# Side-chain substitutions in a nanobody against a cold-shock protein

The target, a cold-shock protein from Enterobacteriaceae or one domain of it, had the sequence: MPGLIGYWKQFPTKDEYIKKHNMSKISCYSCGHEKFSDVGLIQVWDNHRRILCAKCKTTLFREED

The starting binder, a 118-residue nanobody, had the sequence: QVQLQESGGGLVQPGGSLRLSCAASGSISDILDEGWYRQVPGKERELVATILFEGVTLFADSARGRFTISRGNAKNTVYLQMNNLKPEDTAVYYCWSLLWSNLREPTWGQGTQVTVSS

This is the structural model for those sequences.
Amino acid sequence: MPGLIGYWKQFPTKDEYIKKHNMSKISCYSCGHEKFSDVGLIQVWDNHRRILCAKCKTTLFREED
Amino acid sequence: QVQLQESGGGLVQPGGSLRLSCAASGSISDILDEGWYRQVPGKERELVATILFEGVTLFADSARGRFTISRGNAKNTVYLQMNNLKPEDTAVYYCWSLLWSNLREPTWGQGTQVTVSS
């Protein structure tokens, strides 16, 4: 079983996400919405952030400061 | 607004089990991620277990294999089943929720004491 960081690393980075979906403008692959929210993995201020669709709440990609 | 109330703490012998409950009330449809932290006096709160919006469960290394986390059918209660308890598990256990309306500031319960006597 992956730990917290292992789980987080299963998501693509932003660049990998754009490339995987061949996007000219970044959007949610599931519903098309173009706005996002970020959430920390362990705590809300955690540098291991998950990027979620602001509409359907699907986790799309990961970011790290 | 969401209010969180923990229950189920107490005194237990090493090797024993406890089941903690966290009841949520108010705008519960706003809840995204939920979980449990614990705090020993003089130390920072530390993650024990979390259950994400999509149902994924994640655990701190200290809890893995001994604890499980689940949601109740009505989605207004989160449970932490703690098995094979050790003295180092003694702490105040807080449930918490991350709200979609304010992703920068989690909501905390008031805490429930778990004491594992050696």

Numbering is sequential along each chain and follows no antibody scheme. All structures and binding effects were computed, and no nanobody was made or assayed.

In the starting model, the binder's CDR2 loop lay against target helix residues L4 and Y7. CDR3 covered target V39, V44, L52 and A54, while D33 in CDR1 paired with target R50. Both chains have a leucine at position 52, and target residues are identified as such throughout.

## 1. L52Q and E105Y

Binder L52 in CDR2 rested against target Y7, whereas E105 in CDR3 only grazed target V44. The variant ranked far lower than the starting sequence, which remained the working design. No reliable binding arrangement emerged. A polar amide may have spoiled a hydrophobic contact at position 52, although this variant did not separate the two substitutions.

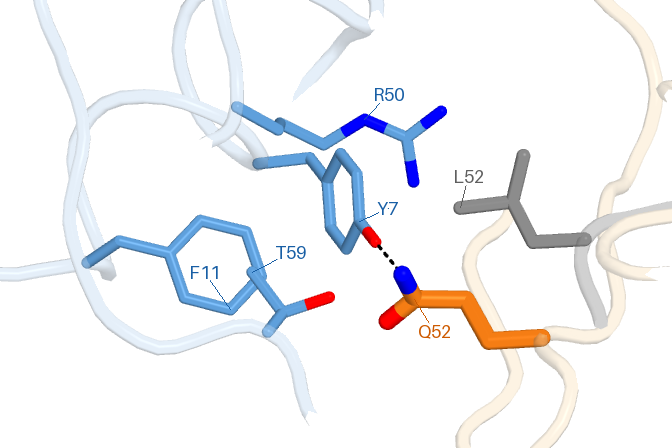
L52Q beside target Y7, F11, R50 and T59, with the old side chain gray, the new one orange and target residues blue. Throughout, dashed lines are the polar contacts of just the one model drawn; the text goes by what most predictions agree on, which may be fewer bonds.

## 2. F53Y, L58I and L103P

In CDR2, F53 lay against target K57, and L58 against target L4 and Y7; L103 in CDR3 covered target V39. Predicted affinity decreased. Y53 preserved its contact, but I58 no longer reached target Y7, and P103 only skimmed target D38 and V39. Branching near the backbone at 58 and a compact proline at 103 may each have reduced hydrophobic coverage.

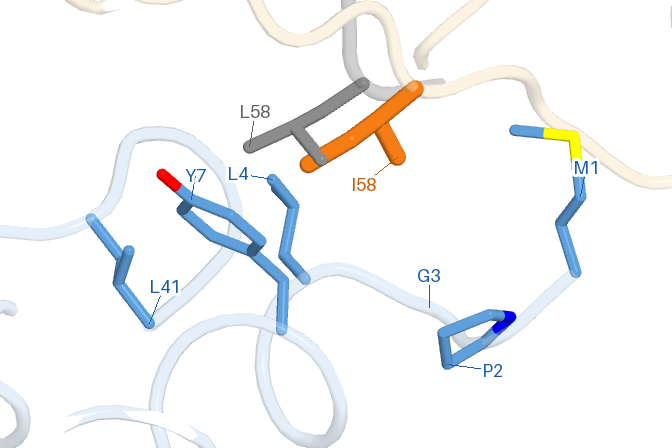
L58I near target M1, L4, Y7 and L41.

## 3. D33N and L98Y

D33 formed a salt bridge with target R50, and L98 in CDR3 contacted target V39. This variant was predicted to bind worse. N33 hydrogen-bonded to target R50 and the target I42 backbone, while Y98 bonded to the target G40 backbone and met target V44. These additions may not have repaid the loss of charge at 33, though the bulkier tyrosine could also have contributed.

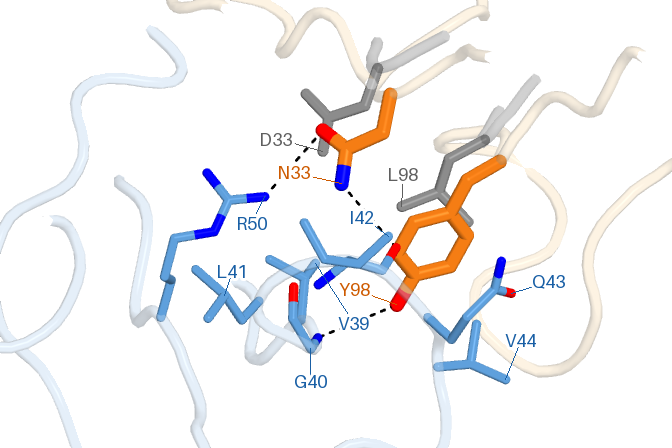
L98Y and D33N with target V39 through V44 and R50.

## 4. V56Y, W100E and R104F

V56 in CDR2 touched target Y7. In CDR3, W100 spanned target L52, A54 and K57, and R104 formed a salt bridge with target D38. The ranking was essentially unchanged, and the substitutions were not retained.

The binder shifted, with Y56 spreading over target M1, G3, L4 and Y7 and hydrogen-bonding to the nearby backbone. E100 bonded to target S37 and still touched target K57, while F104 found no stable partner. Gains in CDR2 may have offset losses in CDR3.

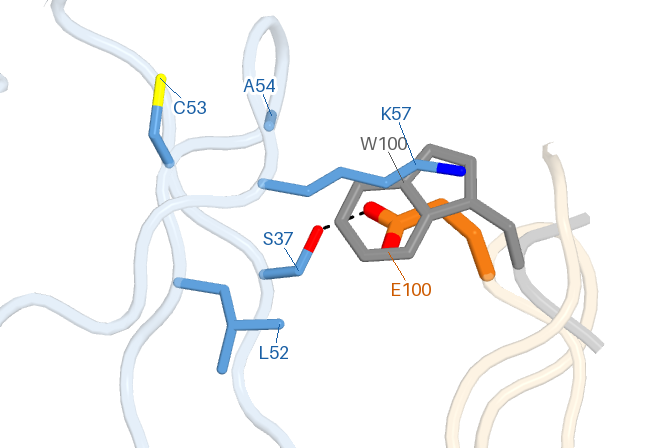
W100E beside target S37, L52, A54 and K57.

## 5. P106R

P106 in CDR3 sat against target V44. Predicted affinity stayed about level, so the working design kept its proline. The arginine hydrogen-bonded to the backbone of target I42, apparently an even exchange of a nonpolar contact for a polar one.

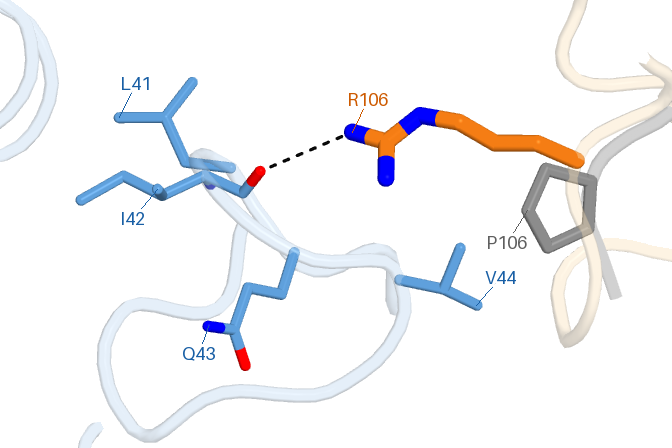
P106R alongside target L41, I42, Q43 and V44.

## 6. V56H, L58Q and P106R

V56 and L58 both met target Y7, L58 also touched target L4, and P106 contacted target V44. The combination was predicted to bind better and became the working design.

H56 lay across target M1, P2, L4 and Y7. H56, Q58 and R106 hydrogen-bonded to the target backbone at P2, L4 and I42, respectively. Because P106R alone had been neutral, the gain probably involved the CDR2 pair, whose side chains could both cover the target's N-terminal segment and satisfy its backbone groups. Neither member was isolated.

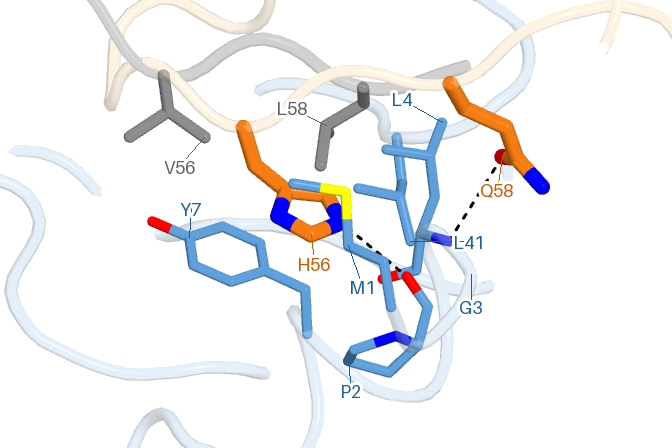
V56H and L58Q with target M1 through L4, Y7 and L41.

## 7. S29Y

S29 in CDR1 hydrogen-bonded through its backbone to target K57. Predicted affinity increased, and Y29 was carried forward. The backbone bond persisted, and the ring made no contact that explained the gain. Elsewhere, binder L47, T50 and Q58 settled against target M1, while H56 lost its interactions with target P2 and L4, so the effect may have been indirect.

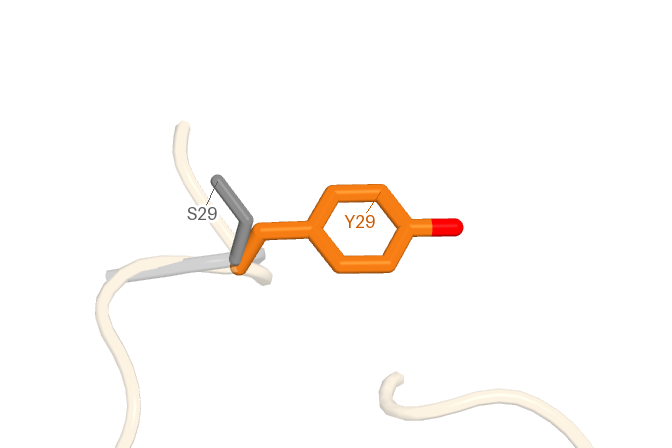
S29Y, with no target residue near enough to be drawn.

## 8. L52Q

In the working design, binder L52 nestled among target L4, Y7 and L41. With glutamine there, the nanobody was predicted to bind far worse and could not be placed on the target with confidence. This isolated substitution suggested that the hydrophobic patch accommodated an amide poorly, and that L52Q could have sufficed to explain variant 1.

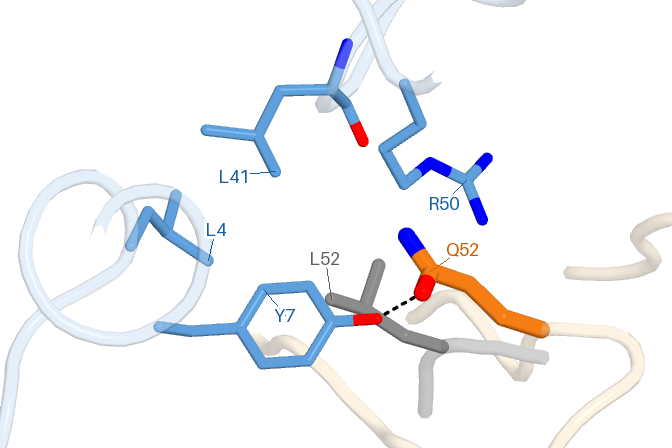
L52Q among target L4, Y7, L41 and R50.

## 9. L52Q and H56I

Binder L52 contacted target L4, Y7 and L41, and H56 also leaned on target Y7. Predicted affinity decreased sharply. The model gave no dependable complex from which to read contacts. Adding a hydrophobic side chain at 56 evidently did not compensate for removing one at 52.

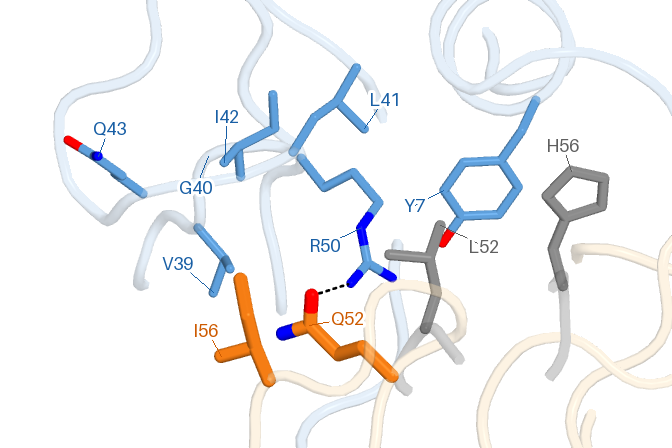
L52Q and H56I with target Y7, V39 through Q43 and R50.

## 10. F53H and E54D

F53 rested on target L52 and K57. Its neighbour E54 touched target Y7, F11 and T59, with a salt bridge to target R50 and a hydrogen bond to target T59. The variant ranked higher, and both substitutions entered the working design.

H53 stayed against target K57 and hydrogen-bonded to its backbone, while the shorter D54 bonded to target Y7. Binder L32 also gained contact with target V39 and L52. The smaller side chains may have let CDR1 and CDR2 seat better despite the loss of the glutamate's wider contacts, but their shares of the gain were unresolved.

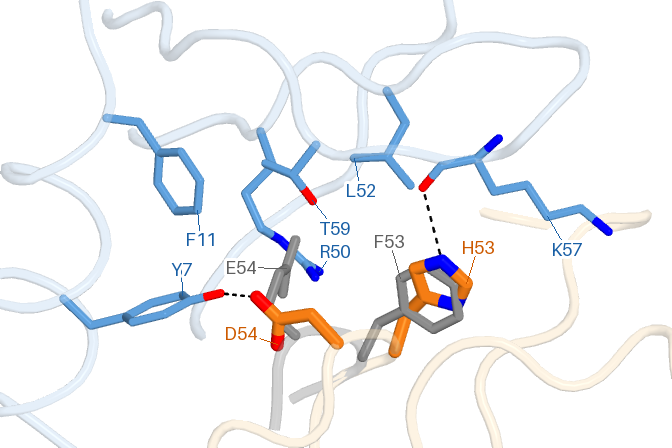
E54D and F53H near target Y7, R50, L52 and K57.

## 11. Q58V and R106K

Q58 lay along target M1, G3 and L4, and R106 bonded to the target I42 backbone. A large decrease in predicted affinity followed. K106 preserved the backbone bond, but V58 reached only target G3 and L4, and binder T50 also lost target M1. Poorer coverage of the N-terminus by a short, branched residue was a plausible cause, echoing L58I, although an effect of the lysine could not be excluded.

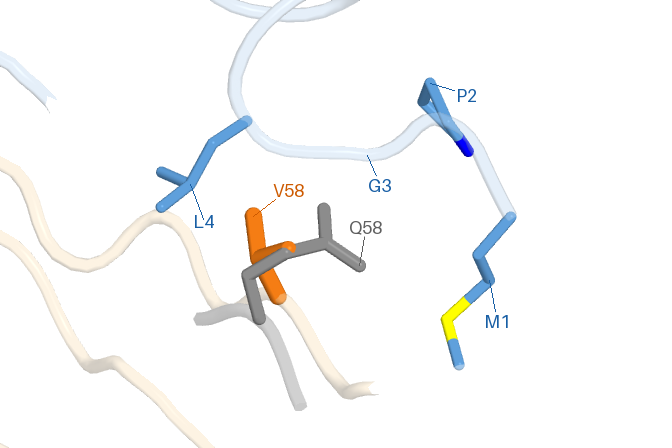
Q58V beside target M1, P2, G3 and L4.

## 12. I28T, Y29S and E105K

I28 in CDR1 had no persistent partner, while Y29 now only brushed target K57, as E105 did target V44. The variant ranked about level with the working design and was not adopted. The replacements remained equally peripheral. That serine could return at 29 without evident cost suggested that the tyrosine's earlier benefit depended on context.

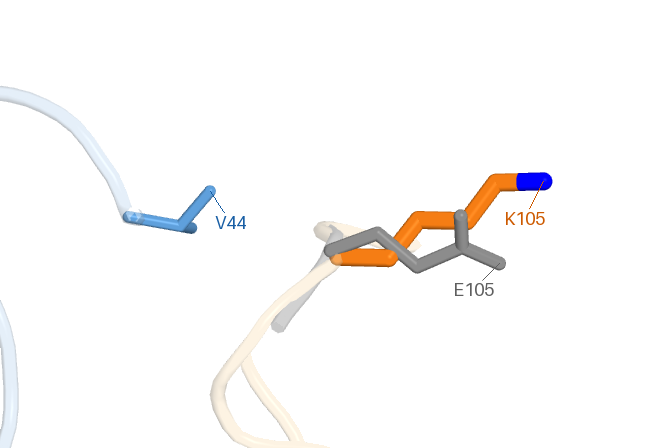
E105K near target V44.

## 13. L52D and L103I

Binder L52 lay against target Y7, and L103 against target V39. The nanobody was predicted to bind far worse, and its position on the target became uncertain. Isoleucine was a conservative replacement, whereas aspartate brought a charge to a hydrophobic surface. Given the results with glutamine, L52D was the likelier cause.

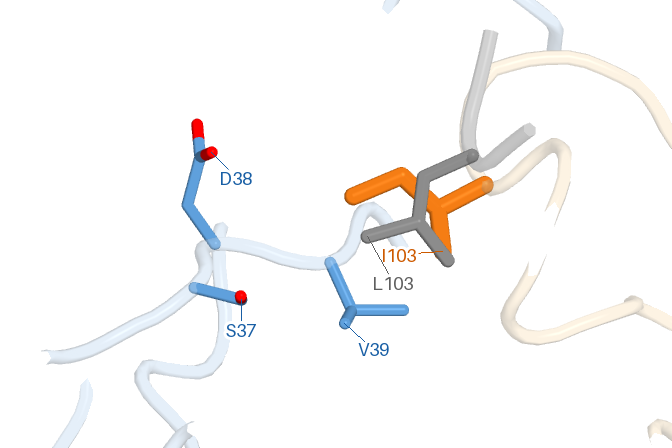
L103I next to target S37, D38 and V39.

## 14. T50S and D54S

Within CDR2, T50 touched target M1 and D54 hydrogen-bonded to target Y7. This pair ranked far lower. S54 still bonded to target Y7, but S50 and binder L47 lost target M1, and H53 no longer lay against target K57. Removal of the threonine methyl group, the negative charge at 54, or both may have loosened the loop's fit.

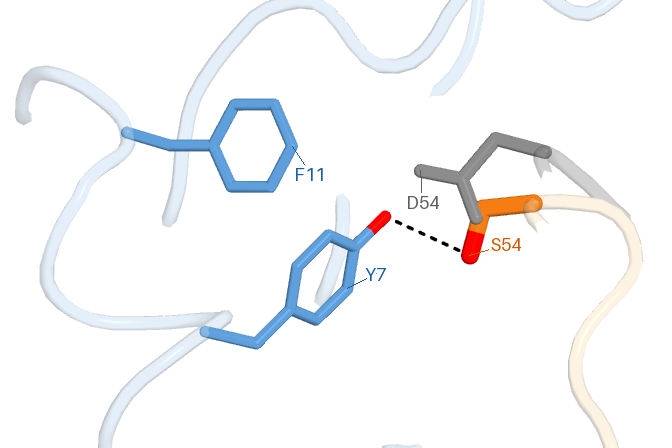
D54S with target Y7 and F11.

## 15. D33Q

D33 supplied a negative charge opposite target R50. Predicted affinity decreased greatly with this single substitution. Q33 hydrogen-bonded to target R50 and the target L41 backbone, while binder T50 lost target M1. As with asparagine in variant 3, a neutral amide appeared unable to replace the salt bridge, even when it found additional hydrogen bonds.

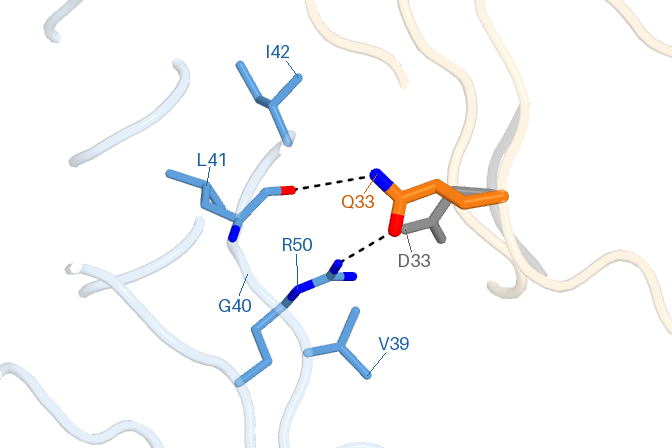
D33Q beside target V39 through I42 and R50.

## 16. E105K

E105 made only glancing contact with target V44. Predicted binding was about the same, and the working design stood. The lysine was similarly marginal, although H53 lost its packing against target K57. Tolerance of a charge reversal suggested that position 105 contributed little.

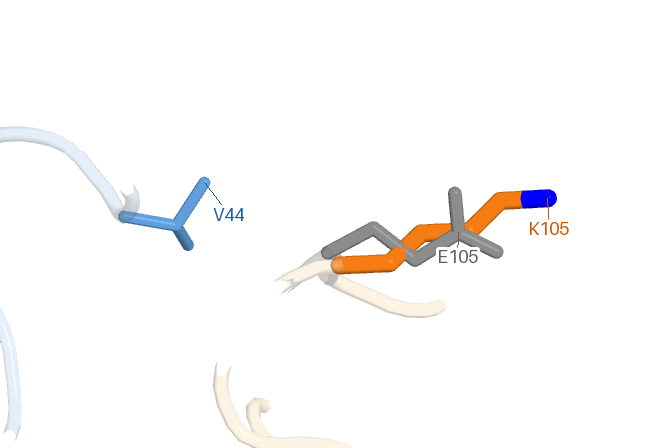
E105K alongside target V44.

## The final design and the preferences of the site

Variant 10 was the best design overall, carrying S29Y, F53H, E54D, V56H, L58Q and P106R. It ranked far higher than the start, and its interface was modelled with confidence.

Its sequence was: QVQLQESGGGLVQPGGSLRLSCAASGSIYDILDEGWYRQVPGKERELVATILHDGHTQFADSARGRFTISRGNAKNTVYLQMNNLKPEDTAVYYCWSLLWSNLRERTWGQGTQVTVSS

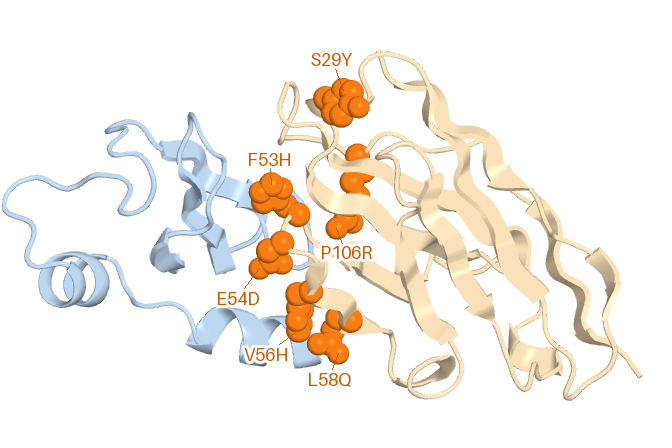
The whole final complex, with the target pale blue, the binder pale orange and side chains that differ from the start as orange spheres.

The predictions most clearly favored keeping two original binder residues: a hydrophobic leucine at 52 against target Y7, and an acidic aspartate at 33 opposite target R50.

Around these anchors, they favored CDR2 side chains able both to pack and to hydrogen-bond: H53 at target K57, D54 and H56 at target Y7, and Q58 along the target N-terminus, with T50 and framework L47 against target M1. Support for the CDR2 choices came from combined substitutions and was less certain for any one position. In CDR3, W100 and L103 covered the target surface around L52 and V39, R104 met target W45, and R106 bonded to the target I42 backbone, though none was shown to be indispensable. Positions 28 and 105 appeared permissive.

The predictions disfavored polar or charged residues at 52 and neutral amides at 33. More tentatively, they argued against β-branched residues at 58 and against trimming both 50 and 54 to serine.